The surface of the ribosomal maturation protein DarP that this minibinder covers centers on a short, proline-containing loop between two helices. Beside the loop lie an exposed phenylalanine and several lysines and arginines, and a neighboring helix adds more charged side chains. The binder is a helical protein of 68 residues.

Target sequence: MVSRPEYHDPADEDGMEPPSKSSRKRAMHALQDLGQQLVDLSVERLRKVPMPEELFDAVRDAQRFTSHEARRRQMQYIGKLMRNVDPEPIQAQLDVFNGVSAAEVARQHRLEKLRADFIEDEKVLEHIANTWPQADLQHLRTLRRNALKERDNNKPPKSFREIFRVLRDLEAAGADDDTPDDSPEQA

Starting binder: MEEYEEVSEEEFERAFSRLSRETQRLFLENAGREPWVLLRIIANYPEDEEEFDDMWRVFRWLMAQRAR

Backbone model:
Amino acid sequence: MVSRPEYHDPADEDGMEPPSKSSRKRAMHALQDLGQQLVDLSVERLRKVPMPEELFDAVRDAQRFTSHEARRRQMQYIGKLMRNVDPEPIQAQLDVFNGVSAAEVARQHRLEKLRADFIEDEKVLEHIANTWPQADLQHLRTLRRNALKERDNNKPPKSFREIFRVLRDLEAAGADDDTPDDSPEQA
Amino acid sequence: MEEYEEVSEEEFERAFSRLSRETQRLFLENAGREPWVLLRIIANYPEDEEEFDDMWRVFRWLMAQRAR
């Protein structure tokens, strides 16, 4: 009986050599998805992603292009830059955005509710003062009055928006307490 | 006074094109909704002051279209 090729070990040969085409295709697909996710970000969020300046500029250019052809060519260029960039810090920041999305939505709804309640009832200022003793209550009273005036006169809702930002900053400062007052500006 | 300062079609197009894709999508998805929905979008999506100003231009143009 002549032993033909051992078929019992094809798995050993194949198992020790995963298909490089399949692994490379998944890696390329992931990098393309990552590049697209960067282009889909707001400018504010994009600035928080750690990346080389060349990649940042390329993503910004893609965000500004209105021609489908120009955008497609720019996406190809971004893909090339992505091959030379460590994707882990980028993916980590995108995961923070995505993983914080539900918590950020809940936080935003809570602050929006607080703002809405404050607009409708000035006594809510007492709750704000109790929650954040450092709050500038005179400033918040002025913002409330101006927001009501803006609403009544169909003006840009600048004060209404500013109330939300003040409340967000108060909440953030409570979490970061003792943050140095001379923190450098972030670009 | 219920009047909004006029925004030309050209000014609208420039303002809209400067918005992020996310913000453009929000306006497109909600353009037919009640005005307070659009105002909430403008007040709640704080990209920066330039985008706020552009969102206000887009809103004014949309409101002017409904008045006609």

All structures and effects described here come from comparing computer predictions, and none is measured. At the start, binder Phe52 and Trp56 in helix 4 lie against the target loop, which runs from Asn154 to Pro157. From helix 3, Ala43 meets target Phe160 and Arg161, while Arg40 and Asn44 reach toward target Glu112 and Arg115. Each variant is compared with the parent sequence, meaning the best design up to that point.

With L39Q+R40V+W56F+Q65E, computed binding goes up. Binder Leu39 has no lasting contact, whereas the Gln39 amide hydrogen bonds to the backbone of target Glu150 and Lys155. Val40 trades the arginine's salt bridge with target Glu112 for nonpolar contact with Phe160. The smaller Phe56 keeps target Lys155 and Pro156 but lets go of Asn154 and Pro157, and position 65 stays out of the interface.

The binder also shifts, bringing its Trp36 against target Arg151 and Phe160 and its Ala43 against Pro157, while its Tyr4 leaves Asn154. Backbone hydrogen bonds and better cover for Phe160 are plausible reasons for the gain, though no single mutation can be credited. This variant becomes the parent sequence.

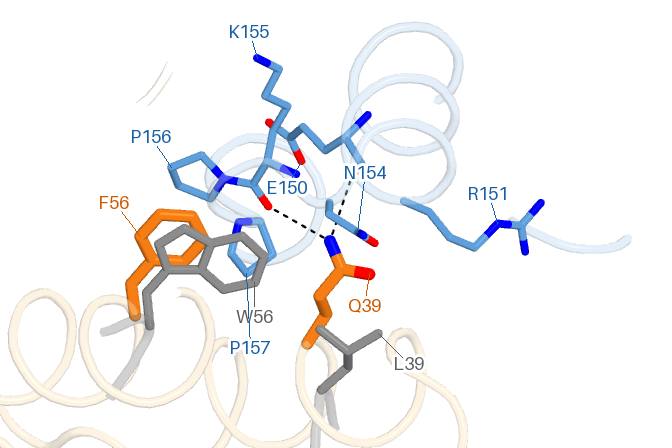
W56F and L39Q near target Glu150, Arg151 and Asn154 to Pro157, with old side chains in gray, new ones in orange and target residues in blue. In every panel, a dashed line is a polar contact in that particular model; a bond that most other predictions lack is treated as absent in the text.

R21K+A43S+D48N+E49R is predicted to impair binding severely, and the model can no longer place the binder reliably. In the parent sequence, binder Ala43 nestles against target Pro157, Phe160 and Arg161, a largely nonpolar spot that may suit a hydroxyl poorly. Binder Glu49 forms salt bridges with target Arg161 and Arg165, so an arginine would turn attraction into repulsion. Either could be responsible, as could the milder changes at binder Arg21, near target Arg71, and Asp48, which grazes Arg161.

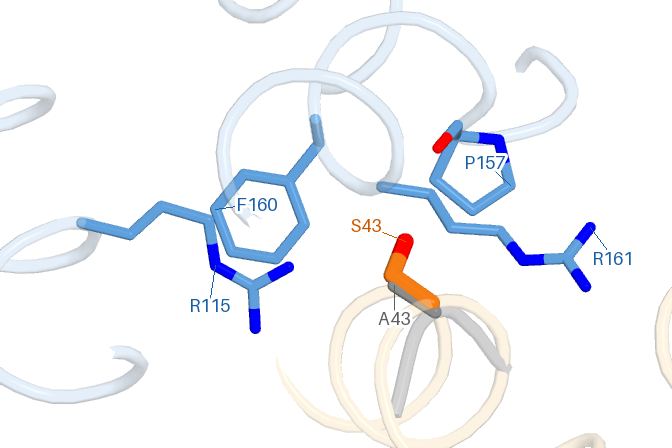
A43S overlaid on the parent pose, with target Arg115, Pro157, Phe160 and Arg161.

F16L is expected to reduce affinity, and it leaves the binding pose uncertain. Binder Phe16, in helix 1, makes no regular contact with the target, so the interface offers no explanation. Its ring may help hold the binder's own helices together.

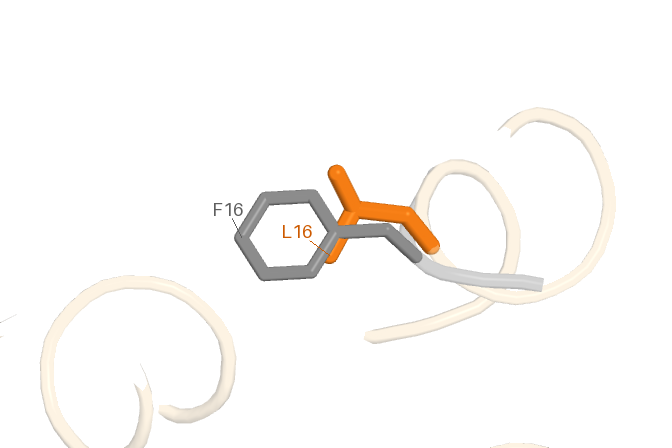
F16L overlaid on the parent pose, with no target residue close enough to draw.

For F27L, computed binding goes down sharply and no dependable pose emerges. Binder Phe27, in helix 2, also sits apart from the target. A smaller leucine could leave a gap within the binder, but that is an inference.

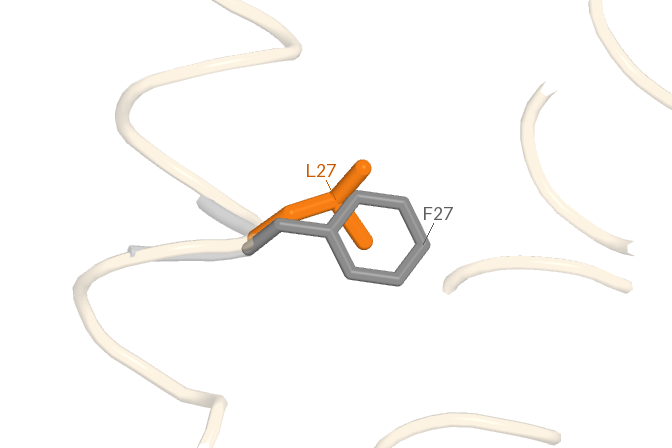
F27L overlaid on the parent pose, with no target residue in range.

E5P is predicted to be neutral. Neither glutamate nor proline engages the target from this loop near the binder's N terminus, which seems to tolerate a stiffer backbone. The parent sequence keeps Glu5.

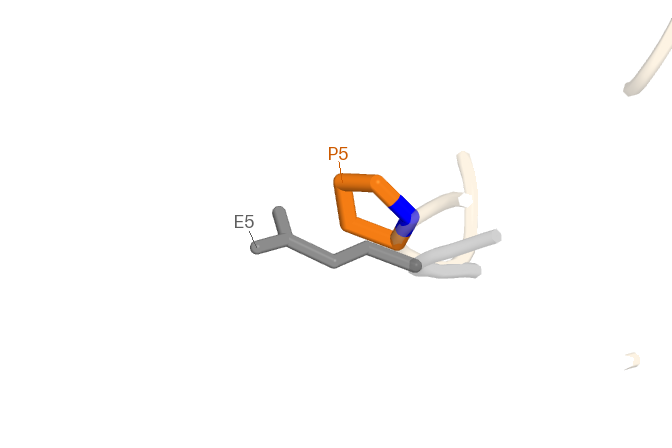
E5P with the old binder overlaid on the new pose and no target residue nearby.

P46A is predicted to stabilize the complex. Binder Pro46, in the loop after helix 3, only brushes target Arg161, while Ala46 forms a backbone hydrogen bond with it. Removing the proline ring probably lets the loop turn a carbonyl toward the arginine. Ala46 is carried forward.

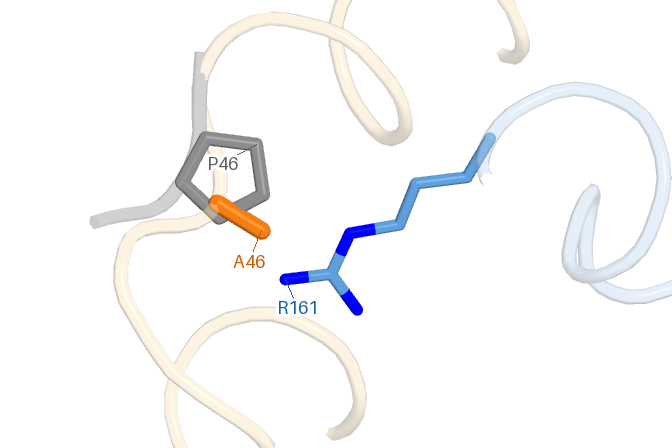
P46A beside target Arg161.

Q39M+F52L+R60K+M63F is predicted to be strongly deleterious, with no trustworthy pose. Methionine cannot reproduce the hydrogen bonds from binder Gln39 to the target backbone. Leucine offers less surface than binder Phe52, which spans target Pro156, Pro157, Lys158 and Arg161. Binder positions 60 and 63 have no steady contacts in the parent sequence, so suspicion falls on the first two mutations, without separating them.

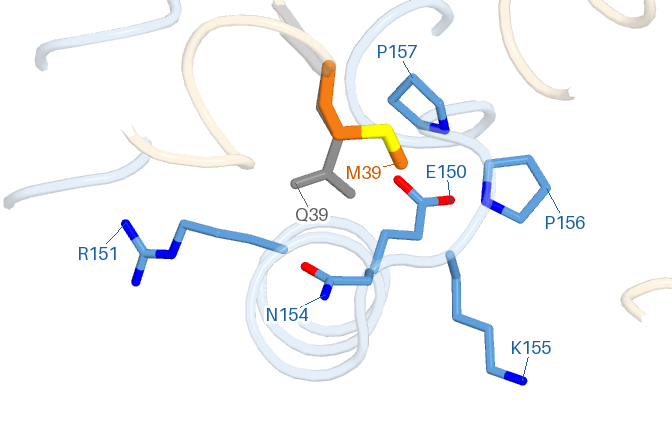
Q39M overlaid on the parent pose, with target Glu150, Arg151 and Asn154 to Pro157.

P35Q is expected to reduce affinity greatly, and the binder's placement becomes doubtful. Binder Pro35 makes only glancing contact with target Asn154, too little to explain the drop. Proline often suits the first turn of a helix, and here it may shape the start of helix 3.

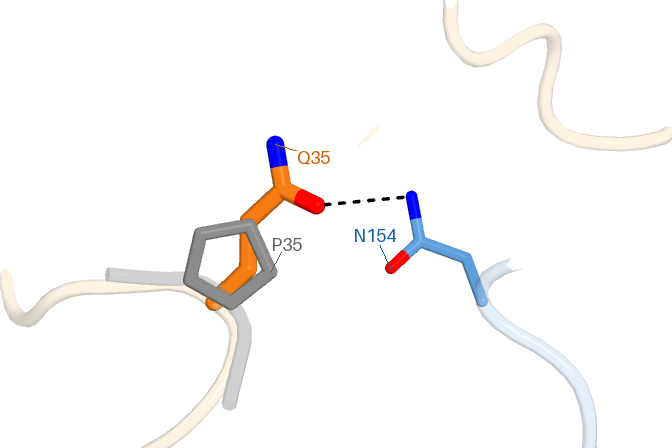
P35Q beside target Asn154.

W36R+Q39L+F52V+M63K is predicted to destabilize the complex badly, again without a reliable pose. Binder Trp36 rests on target Arg151 and Phe160, and an arginine would replace that broad ring with a positive charge next to another. Leu39 lacks the glutamine's amide, Val52 is much smaller than phenylalanine, and Lys63 adds charge at a position without steady contact. The damage cannot be apportioned among them.

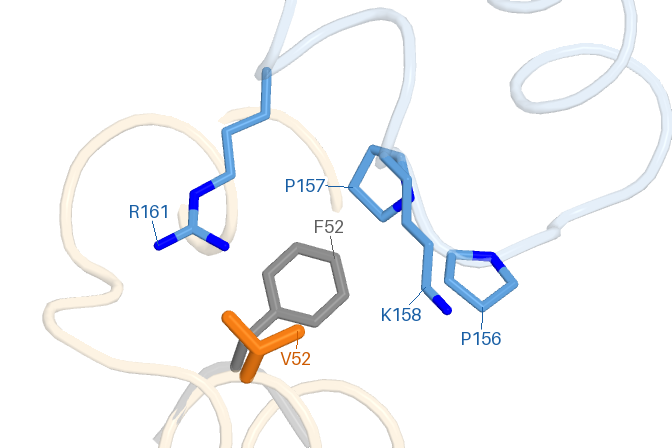
F52V overlaid on the parent pose, with target Pro156, Pro157, Lys158 and Arg161.

Computed binding goes down steeply with Y4V+A43G+F52N+R60K, and the pose is unresolved. Glycine removes the methyl group that binder Ala43 sets against target Pro157, Phe160 and Arg161, and it may loosen the helix. Asn52 puts a small polar group where a ring covered the target's prolines. Val4 shortens a binder side chain that touches target Lys155 in the parent sequence, while Lys60 is a conservative change away from the contacts. Lost nonpolar packing is a likely shared cause.

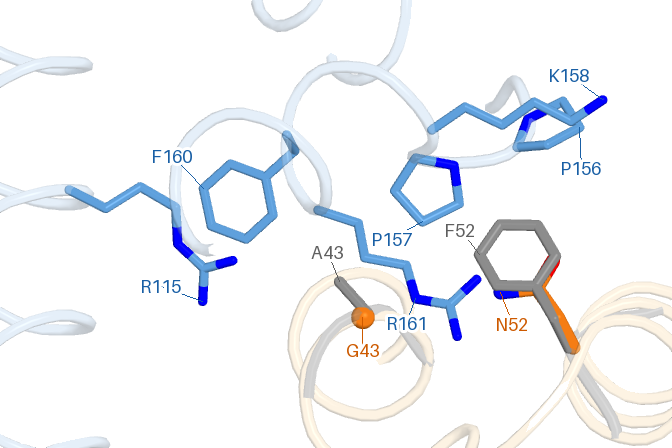
F52N and A43G overlaid on the parent pose, with target Arg115, Pro156, Pro157, Lys158, Phe160 and Arg161.

L26E leaves predicted binding about where it was. Position 26, in binder helix 2, stays clear of the target with either residue, and the added charge brings no evident benefit. Leu26 stays.

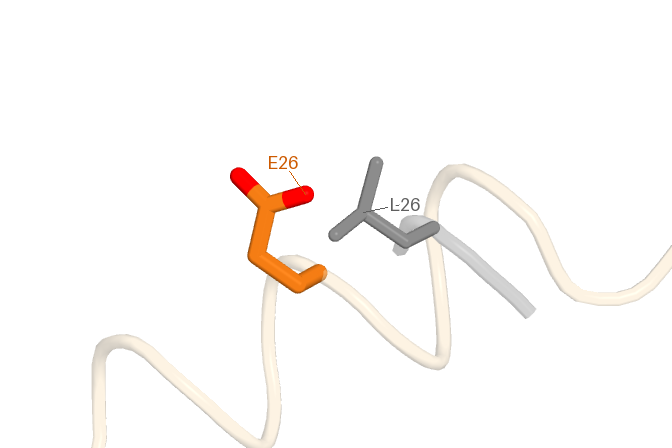
L26E, with no target residue close enough to draw.

A31K is expected to enhance affinity. Neither residue makes a lasting contact from this binder loop, and the only contact change is that binder Tyr4 leaves target Lys155. The contacts do not explain the gain, but Lys31 joins the parent sequence.

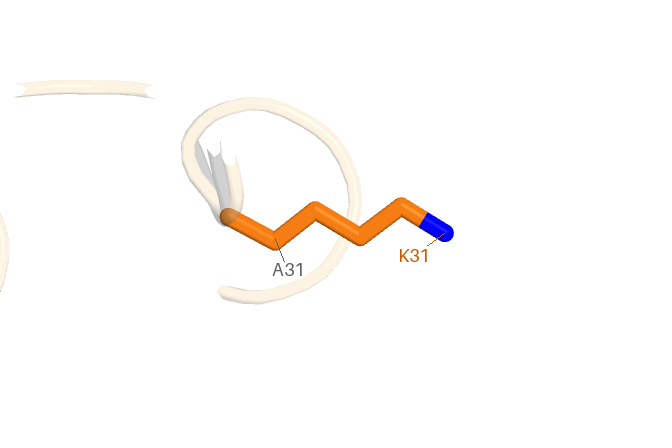
A31K with the old binder overlaid on the new pose and no target residue in range.

E49W is predicted to impair binding heavily, leaving no credible pose. On its own, this mutation removes the binder's salt bridges to target Arg161 and Arg165. Tryptophan can stack on arginine, but it is bulky and uncharged. Together with the earlier variant containing E49R, this suggests that the site needs a negative charge.

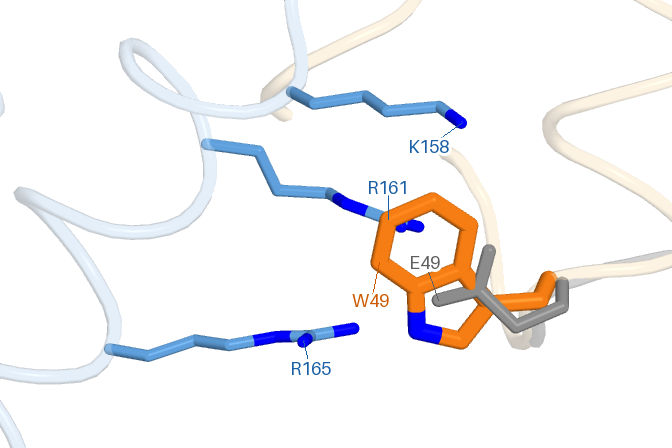
E49W overlaid on the parent pose, with target Lys158, Arg161 and Arg165.

Y45K is predicted to be beneficial. Position 45, at the end of binder helix 3, has no steady target contact before or after. Next door, the backbone hydrogen bond from Ala46 to target Arg161, apparently intermittent in the intervening models, shows up again. Lysine may help indirectly by settling that turn, and it is kept.

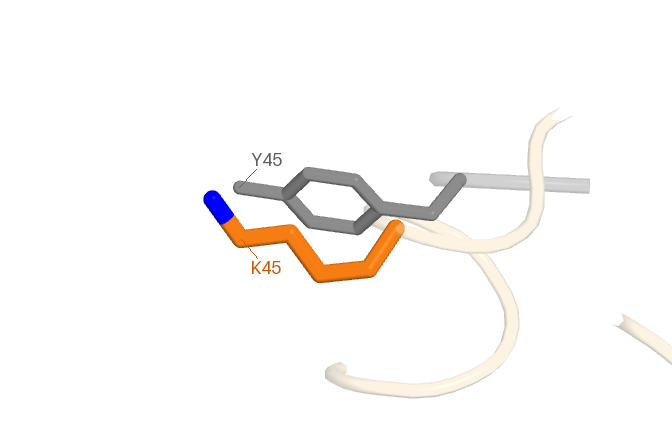
Y45K, with no target residue nearby.

M63L makes little difference to computed binding. Unlike the methionine, binder Leu63 reaches target Asn154, and binder Phe56 now touches it too. Extra nonpolar contact with this polar residue seems to be worth little, and Met63 remains.

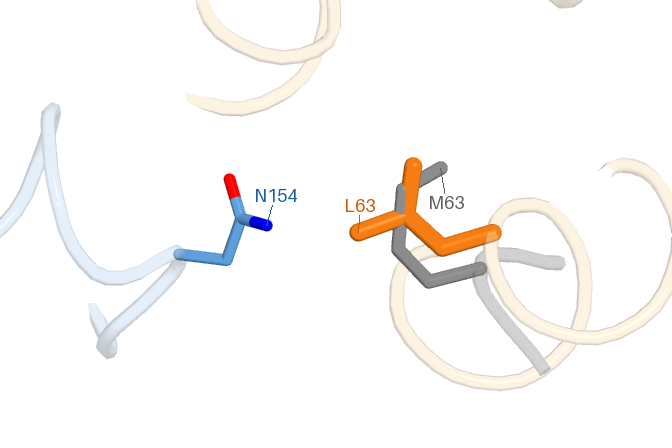
M63L beside target Asn154.

E2D+E22D+Q39A+N44I is expected to reduce affinity drastically, and the model finds no convincing pose. Ala39 cannot make the glutamine's hydrogen bonds to the backbone of target Glu150 and Lys155, and Ile44 cannot replace the one from binder Asn44 to target Arg115. These losses look more serious than shortening binder Glu2, which has no regular partner, or Glu22, which grazes target Met1. Their individual effects remain unknown.

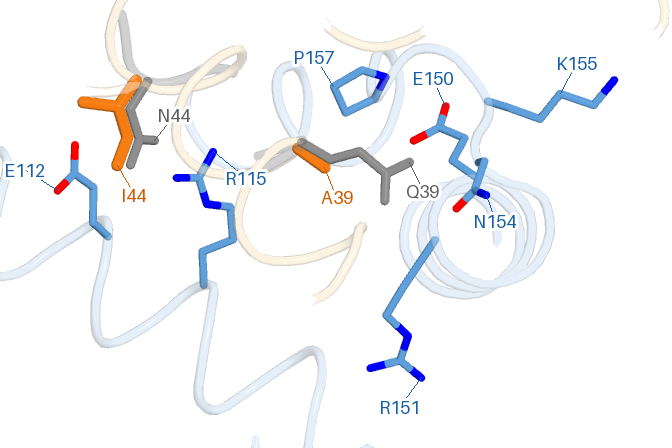
N44I and Q39A overlaid on the parent pose, with target residues including Glu112, Arg115, Glu150, Lys155 and Pro157.

P35I is predicted to destabilize the complex substantially. Binder Ile35 presses on target Asn154 more fully than proline does, but binder Phe59 loses its contact with the same residue. Since polar glutamine and nonpolar isoleucine both fare poorly here, proline's compact shape or backbone constraint probably matters more than added contact.

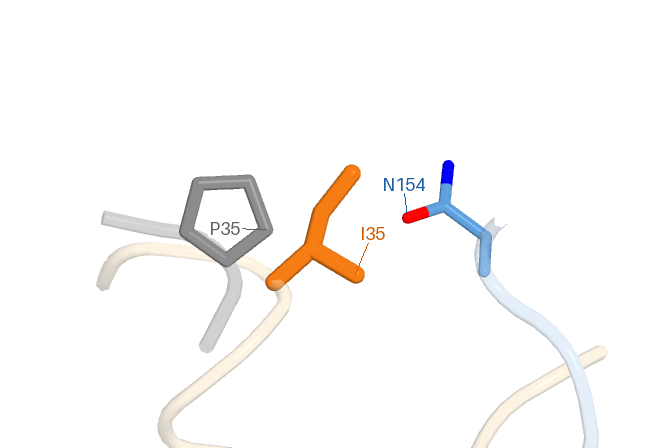
P35I beside target Asn154.

T23V is predicted to be neutral. The two side chains are similar in shape, and neither engages the target from binder helix 2. Thr23 is retained.

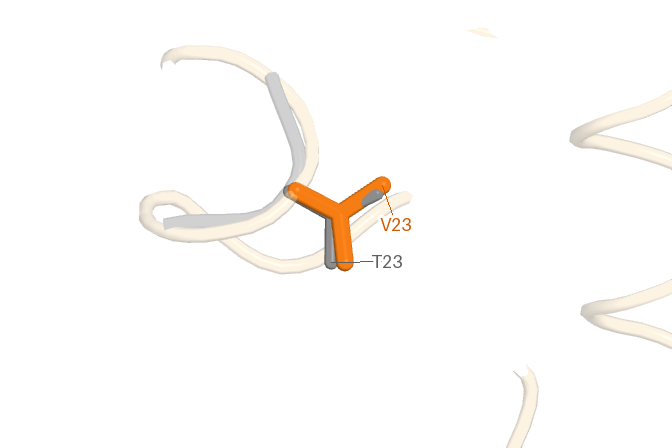
T23V with the old binder overlaid on the new pose and no target residue close enough to draw.

The best design overall carries A31K+L39Q+R40V+Y45K+P46A+W56F+Q65E. Its computed binding is far better than that of the starting binder, and its interface is modelled with confidence.

Final binder: MEEYEEVSEEEFERAFSRLSRETQRLFLENKGREPWVLQVIIANKAEDEEEFDDMFRVFRWLMAERAR

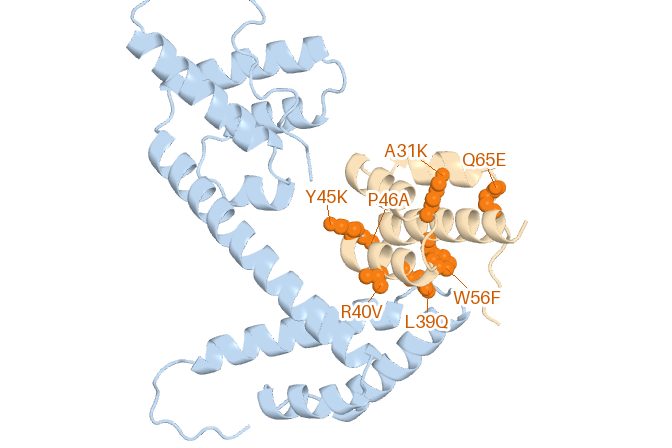
The whole final complex, with the target in pale blue, the binder in pale orange and side chains that differ from the start as orange spheres.

Against this surface of DarP, the predictions favor nonpolar packing on the target's prolines and Phe160, bordered by well-placed polar groups. On binder helix 3, that means a large aromatic at 36 against target Arg151 and Phe160, valine at 40 against Phe160, isoleucine at 42 against Pro157 and a small alanine at 43. On helix 4, phenylalanines at 52, 56 and 59 cover the target from Asn154 to Lys158. Binder Gln39 hydrogen bonds to the target backbone, Asn44 to target Arg115, and both the Ala46 backbone and an acidic residue at 49 engage target Arg161. Single mutations support the choices at 46 and 49, while the others rest on modelled contacts or combined changes.

The predictions also favor keeping binder Pro35, Phe16 and Phe27, and placing lysines at 31 and 45, although none contacts the target much. They argue against removing the negative charge at 49 and, less directly, against shrinking Phe52 or giving up the amides at 39 and 44. Adding hydrophobic contact with target Asn154 brings no predicted gain.